User: An isoleucine on a target helix lies in the middle of this site, ringed by binder side chains. The target is a pentatricopeptide repeat-containing protein from Pentapetalae, possibly just one domain of it.

Target sequence: MKTRNVSPTVYTYVVLINALCKENRLNEARDFLEQIKNSSIIPKPFMYNPVIDGFCKAGNVDEGNVILKEMEEKRCDPDKVTFTILIIGHCVKGRMFKLHSNGC

Starting minibinder: MSSEKSEEEEKALRREMQSQKRALREVAKWWLKRAKSEDEAEEALELLEEAEEILQEAFKEAFKERFSS

Structure prediction before any mutation:
């Protein structure tokens, strides 16, 4: 069986990133962000935002902030969706302190 | 004995609350530097204010749960 080389497109990356995030496969979604770094595709906030949102909803807002810094290093300016996701992510983390306190 | 343990736990929780508030404010400051309009800057400040209230309420509940009988 012959395997053909398939050139990734922005559409392909967006579909795969969103699918991985919906399945909570966030590390694999991050791997796709690394592939964008190694390609001719200019990274855009809509490629990063689903990954940041996924980590924030999982309660890992710290990883979301790491990705925010990576956006700036890659000359991808965060947009208001990016900032909104992260600010809401801190609310999710705060609510997790409330859940942990219920065990007492 | 238990009052020393309770004080240490209270200090740790206060430290974590302040750390979370600082991180939240840093994101909002970054957004304000990049806001393209007065309306967007107002959105950022409104969301920050709401987020700080939610965070503060969550920590108040955590304090009540751990340090009230």
């Amino acid at each position: 069986m012959k395997t053909r080389n398939v050139s990734p497109t922005v559409y392909t990356y967006v579909v795969l990133i969103n699918a991985l995030c919906k399945e909570n496969r966030l590390n694999e979604a991050r791997d796709f962000l690394e592939q964008i770094k190694n390609s001719s595709i200019i990274p855009k906030p809509f490629m990063y935002n689903p990954v940041i949102d996924g980590f924030c909803k999982a309660g890992n807002v710290d990883e979301g902030n790491v990705i925010l810094k990576e956006m700036e290093e890659k000359r991808c300016d965060p947009d208001k969706v990016t900032f909104t996701i992260l600010i809401i992510g801190h609310c999710v983390k705060g609510r997790m302190f409330k859940l942990h306190s219920n065990g007492c | 004995m238990s009052s020393e343990k309770s004080e240490e736990e209270e200090k740790a929780l206060r430290r974590e609350m302040q750390s979370q508030k600082r991180a939240l404010r840093e994101v909002a400051k970054w957004w304000l530097k990049r806001a393209k309009s007065e309306d967007e800057a107002e959105e950022a400040l409104e969301l920050l204010e709401e987020a700080e209230e939610i965070l503060q309420e969550a920590f108040k509940e955590a304090f009540k749960e751990r340090f009230s009988s």

How do they fit together?

Expert: Two binder helices lie across that isoleucine, the target's Ile87, and its neighbours Phe83, His90 and Phe97, with salt bridges at one end. Every structure and binding effect described here is a computed prediction, not a measurement. Changes are always in the binder, and each mutant is compared with the working design, the best so far.

User: Arg66, on the second helix, only grazes the target's Ser101. What does Arg66Ser do?

Expert: The mutant ranks lower and has no reliable pose. So faint a contact does not explain the loss.

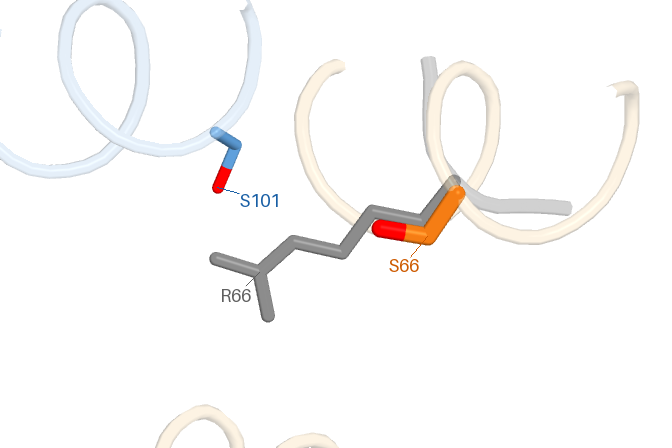
Arg66Ser beside the target's Ser101, with the old side chain gray, the new one orange and target residues blue. These views use one predicted model apiece and draw its polar contacts as dashes; the description keeps to bonds found in a majority of the models.

User: On the first helix, Gln20 rests on the target's Lys93, and Trp31 on Lys80, Phe83 and Ile87. What about Gln20Tyr + Trp31Met?

Expert: The pair is predicted to be very damaging, leaving the placement uncertain. Methionine may cover too little of the patch under the tryptophan, though the tyrosine could also be responsible.

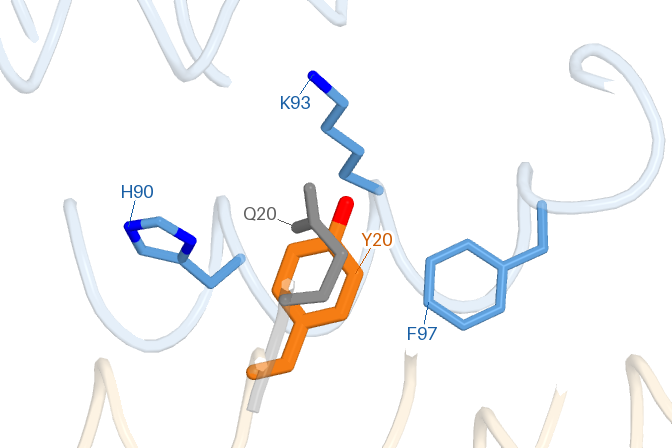
Gln20Tyr with the target's His90, Lys93 and Phe97.

User: And Ile54His + Glu61Lys? Ile54 contacts the target's Cys91, and Glu61 its Lys98.

Expert: That is a poorer predicted binder, with no dependable pose. A nonpolar contact turns polar and a positive charge arrives near a lysine, and either could hurt.

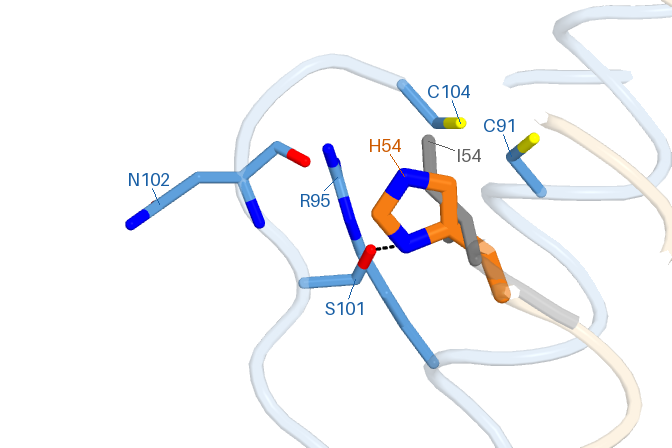
Ile54His with the target's Cys91 and Arg95.

User: Glu40 brushes the target's Lys80, while Leu47 sits against Thr84 and Ile87. How does Glu40Arg + Leu47Phe fare?

Expert: It ranks far lower, and its position on the target is unresolved. The ring may crowd Ile87, or the loss of Glu40 may matter.

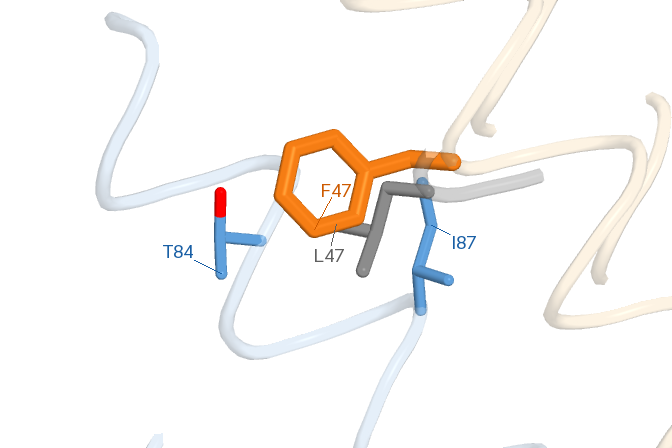
Leu47Phe with the target's Thr84 and Ile87.

User: Next is Trp31Tyr + Glu65Tyr. Trp31 covers the target's Phe83 patch, and Glu65 hardly reaches Ser101.

Expert: The modelled interface deteriorates sharply, with no trustworthy pose. Tyrosine may be a poor substitute for the broader tryptophan ring, but the two changes cannot be separated.

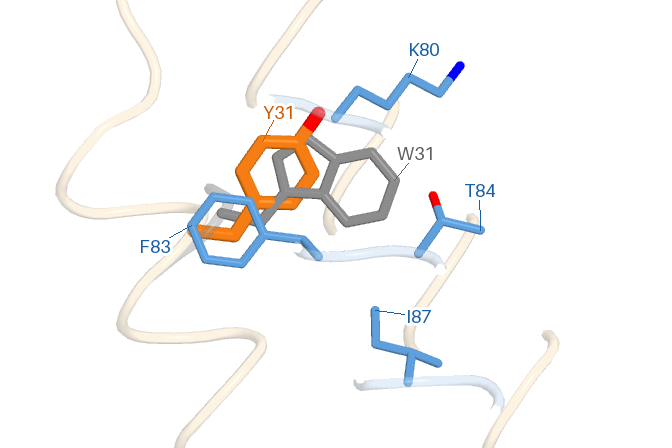
Trp31Tyr with the target's Lys80, Phe83, Thr84 and Ile87.

User: What about Glu40Gln + Arg66Phe, whose old residues just skim the target's Lys80 and Ser101, respectively?

Expert: This mutant is predicted to bind much more weakly and cannot be placed with confidence. Both positions lose a charge, but their slight contacts do not account for the drop.

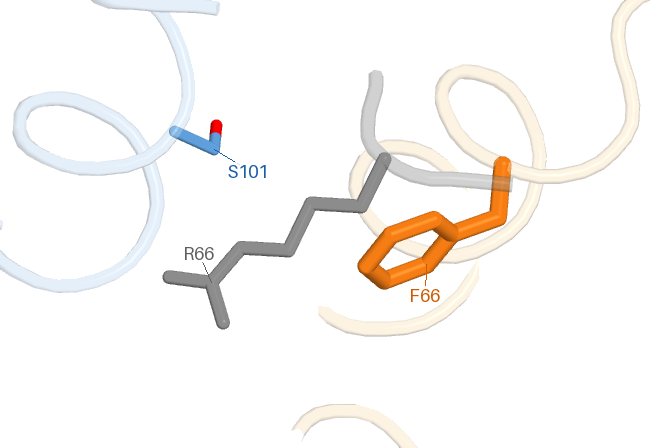
Arg66Phe near the target's Ser101, with the mutant laid onto the earlier design's pose.

User: Trp31Phe + Ala58Glu alters the tryptophan on the target's Lys80, Phe83 and Ile87, and an alanine against Gly94. What happens?

Expert: It ranks far lower, without a settled pose. The smaller ring may leave a gap, and glutamate may fit badly so near the target's backbone.

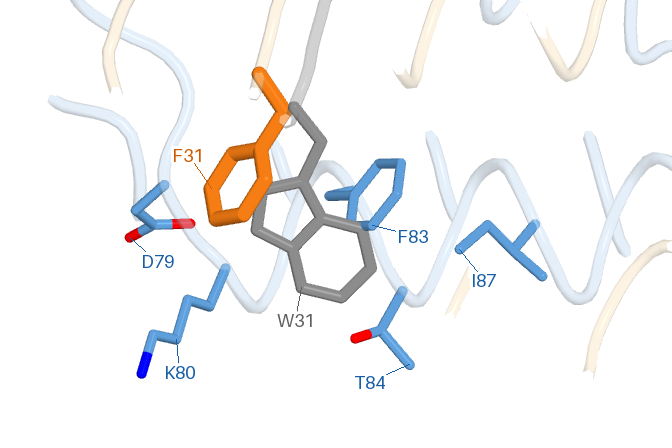
Trp31Phe with the target's Lys80, Phe83 and Ile87.

User: Ala51 lightly touches the target's Ile87 and Cys91, and Leu55 its His90 and Gly94. How about Ala51Gln + Leu55Phe?

Expert: The pair is predicted to be damaging, and the pose becomes doubtful. Both side chains grow, perhaps beyond the room available.

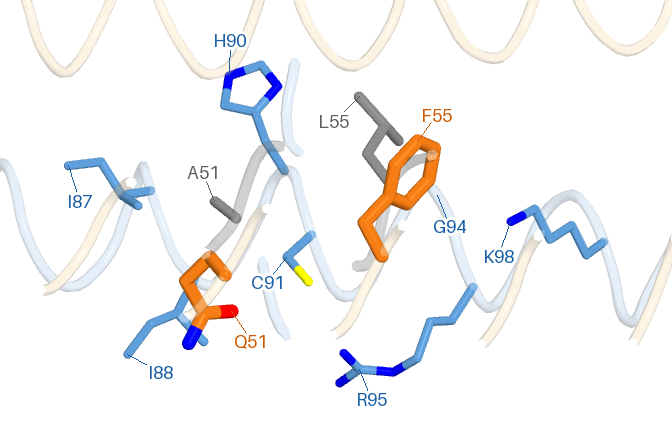
Ala51Gln + Leu55Phe with the target's Ile87, His90, Cys91 and Gly94.

User: What does Arg66Trp do where arginine grazes the target's Ser101?

Expert: It gives a poorer predicted binder with no reliable placement. Small and bulky replacements both lose out, suggesting that arginine's charge or hydrogen bonding matters.

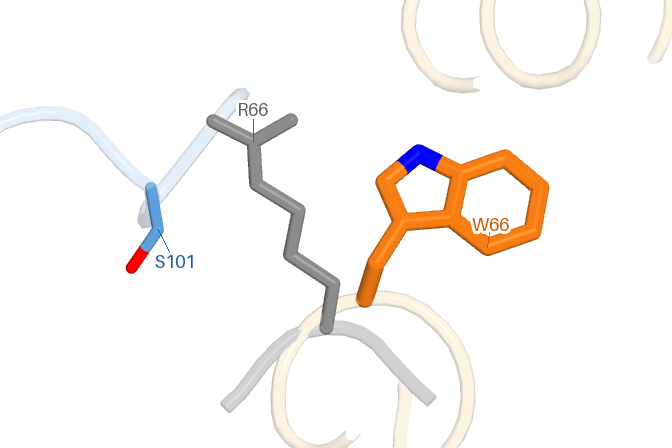
Arg66Trp beside the target's Ser101.

User: Glu40Asp shortens the side chain that brushes the target's Lys80. What is the effect?

Expert: The mutant ranks far lower, and its pose is uncertain. The contacts offer no explanation. Since the charge is kept, glutamate's reach or its greater tendency to form helices may be involved.

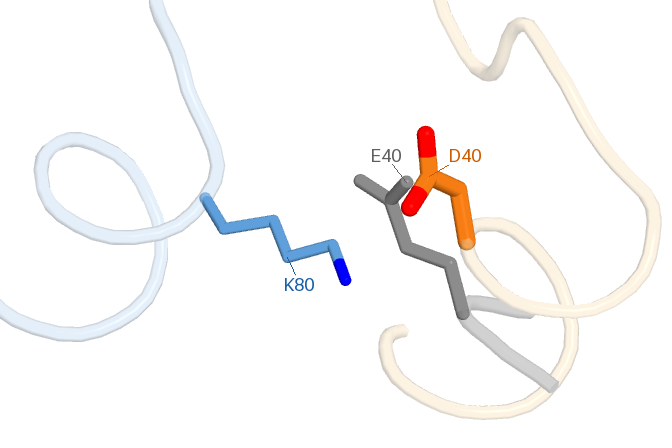
Glu40Asp beside the target's Lys80.

User: Val27, on the first helix, contacts the target's Ile87. What about Val27Leu?

Expert: The modelled interface improves, and this becomes the working design. Leu27 touches both Leu86 and Ile87 of the target, and the binder's Glu65 gains a hydrogen bond to Ser101. The longer side chain probably fills nonpolar space that valine cannot reach.

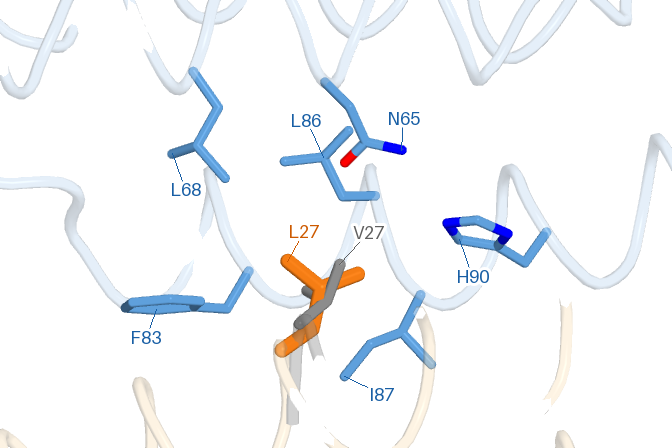
Val27Leu with the target's Phe83, Leu86, Ile87 and His90.

User: Leu47 lies on the target's Thr84 and Ile87, and Ala62 barely meets Phe97. How does Leu47Val + Ala62Ile compare?

Expert: It is predicted to be highly damaging, with no convincing pose. Valine may fall short of Ile87, and both new residues branch near the backbone, which suits helices less well.

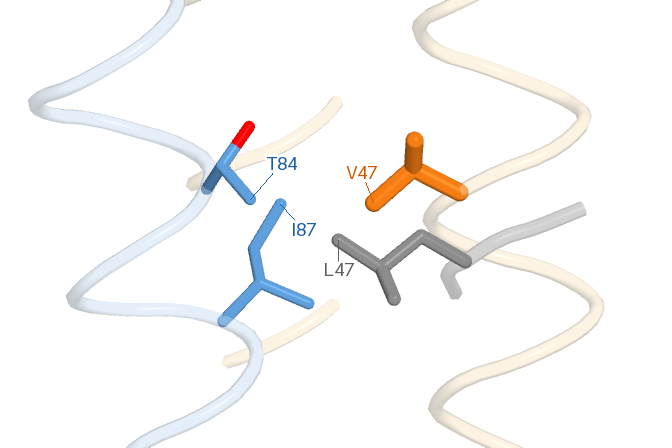
Leu47Val with the target's Thr84 and Ile87.

User: Ala58 now sits against the target's Gly94 and Arg95. What does Ala58Trp do?

Expert: It ranks lower. Trp58 keeps those contacts and adds Lys98, and the binder's Gln20 settles on His90. However, the binder's Arg34 stops packing against Phe83, and Glu65 loses its hydrogen bond. The bulk may shift the whole binder.

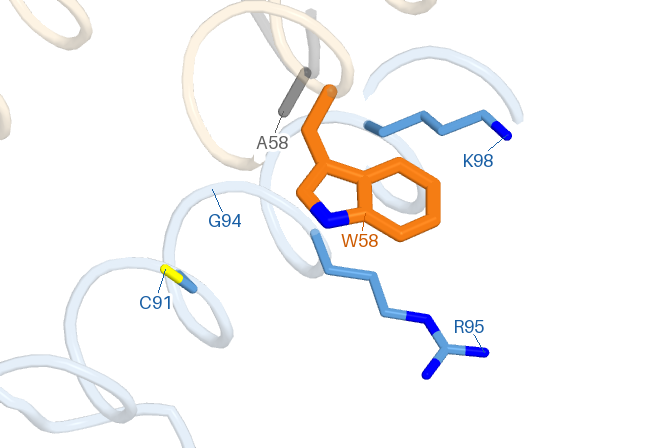
Ala58Trp with the target's Gly94, Arg95 and Lys98.

User: And Lys5Glu + Gln20Leu? Lys5 has no lasting target contact, while Gln20 hydrogen bonds to the target's His90 and rests on Lys93.

Expert: This mutant is predicted to bind more tightly and is carried forward. Glu5 also stays clear of the target. Leu20 packs against His90 and Lys93, and the binder's Ala23 now meets His90. Compact nonpolar packing may outweigh the lost hydrogen bond, although Glu5 could contribute.

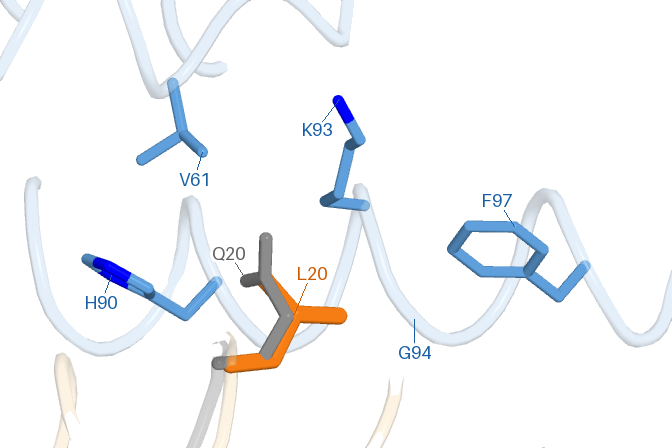
Gln20Leu with the target's His90, Lys93 and Phe97.

User: Arg34 forms a salt bridge with the target's Asp77, and Ile54 touches Cys91. What about Arg34Tyr + Ile54Arg?

Expert: The modelled interface deteriorates. Tyr34 hydrogen bonds to the target's Glu72 and packs against Asp77, Pro78 and Phe83, while Arg54 makes no steady contact. The binder's Leu27 gains His90, and Trp30 trades Pro78 for Lys69. These additions apparently cannot repay the lost salt bridge and Cys91 packing.

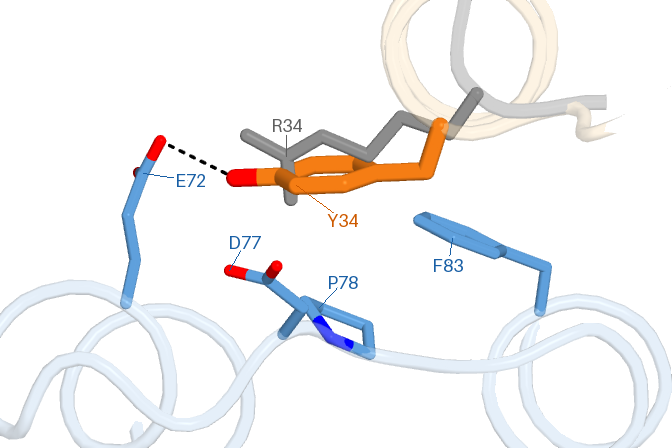
Arg34Tyr with the target's Glu72, Asp77, Pro78 and Phe83.

User: In this working design, Ala58 rests on the target's Arg95. How does Ala58Gln fare?

Expert: It is a poorer predicted binder. Gln58 hydrogen bonds to the backbone of the target's Cys91 and touches Gly94 and Arg95. The binder's Met17 also reaches Phe97, and Glu61 forms a salt bridge with Lys98. These gains do not explain the result, but every larger residue tried here fares worse, suggesting tight space.

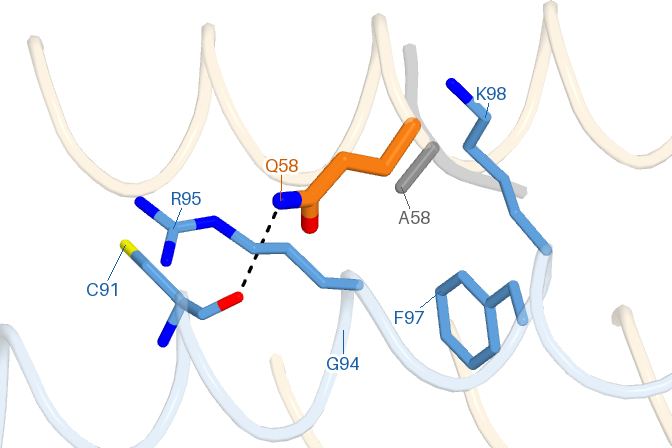
Ala58Gln with the target's Cys91, Gly94 and Arg95.

User: Trp31Lys + Ile54Gly replaces the residues on the target's Phe83 patch and Cys91. What follows?

Expert: Binding is predicted to be much weaker, and no pose is dependable. Lysine brings charge to a largely nonpolar patch beside the target's Lys80, while glycine removes packing and may loosen the helix.

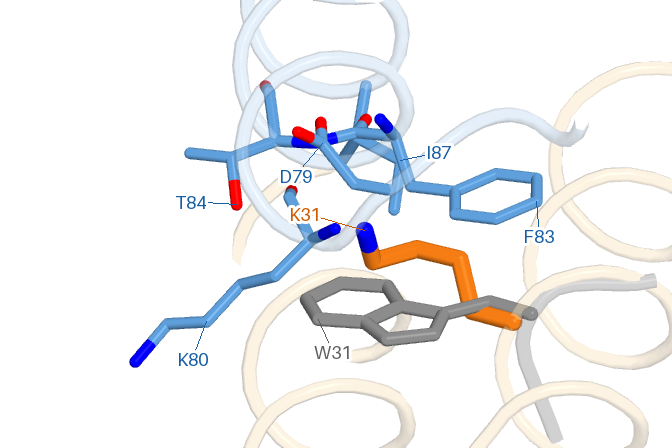
Trp31Lys with the target's Lys80, Phe83 and Ile87, with the mutant laid onto the earlier design's pose.

User: Leu20 lies against the target's His90 and Lys93, and Arg34 pairs with Asp77. What about Leu20Phe + Arg34Trp?

Expert: It ranks far lower, with its placement in doubt. Tryptophan cannot form the salt bridge, and a ring at position 20 may be too bulky, as tyrosine may have been.

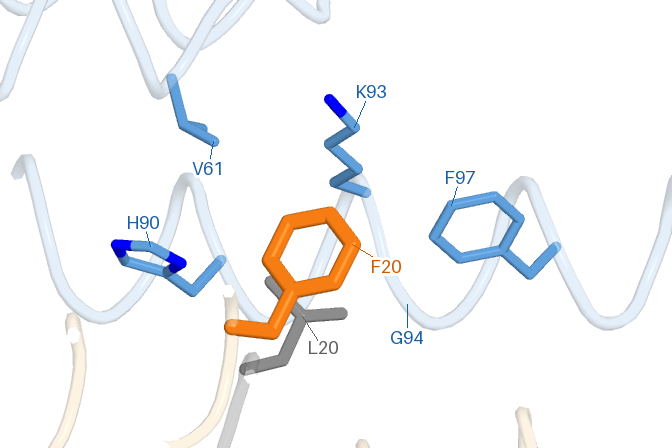
Leu20Phe with the target's His90, Lys93 and Phe97.

User: Glu16 contacts the target's Phe97, and Trp30 spans Leu68, Glu72, Pro78 and Phe83. How does Glu16Gln + Trp30Met do?

Expert: The pair is predicted to be advantageous and becomes the working design. Gln16 stays on Phe97, Met30 touches only Leu68 and Phe83, and the binder's Arg34 gains a salt bridge with Glu72. Slimmer methionine may make room for that bridge, though removing the charge beside Phe97 could also help.

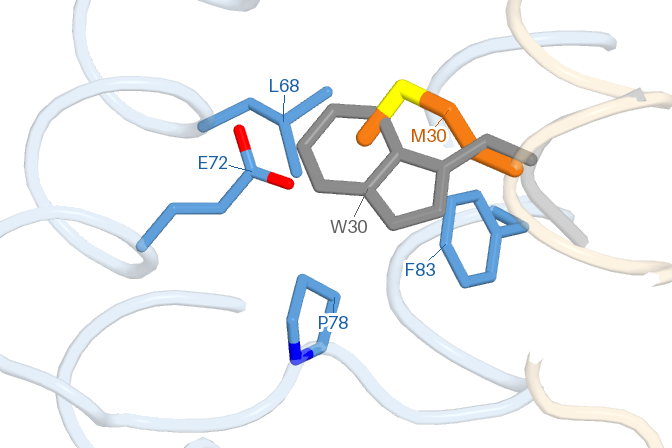
Trp30Met with the target's Leu68, Glu72, Pro78 and Phe83.

User: Which design is best overall?

Expert: That one, carrying Lys5Glu + Glu16Gln + Gln20Leu + Val27Leu + Trp30Met. It ranks far higher than the start, and its interface is predicted with confidence.

Final sequence: MSSEESEEEEKALRRQMQSLKRALRELAKMWLKRAKSEDEAEEALELLEEAEEILQEAFKEAFKERFSS

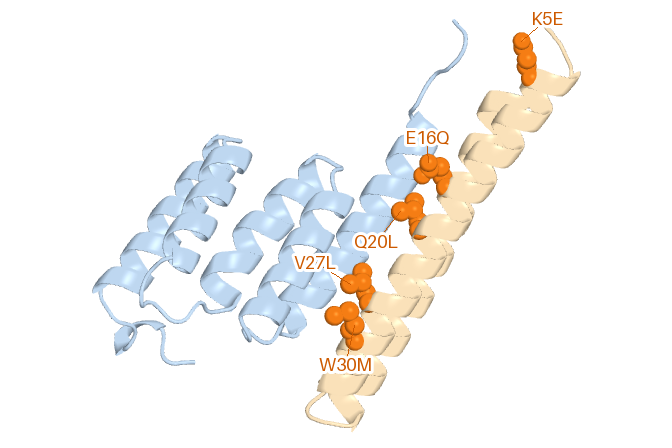
The whole final complex, with the target pale blue, the binder pale orange and side chains that differ from the start as orange spheres.

User: What does this target want from a binder?

Expert: The predictions favor a nonpolar centre, with the binder's Leu24, Leu27, Trp31 and Leu47 around the target's Ile87. Leucine at 27 is the only improvement isolated by a single change. Every mutant lacking Trp31 ranks far lower, though each has a second change. Nearby, the models favor flexible Met30 on Leu68 and Phe83, Leu20 on Lys93, Ile54 on Cys91, and neutral Gln16 alongside Phe59 on Phe97.

At the edges they favor charged residues: the binder's Arg34 paired with the target's Glu72 and Asp77, Glu43 paired with Lys80, and Arg66, which in the final model hydrogen bonds to the backbone of Phe97 and His100. Glu40 is also worth keeping despite its faint contact.

The predictions argue against enlarging Ala58 and, less certainly because those changes come in pairs, against rings at 20 or 34 and replacing Leu47 or Ile54. Extra contacts alone do not make a better predicted binder.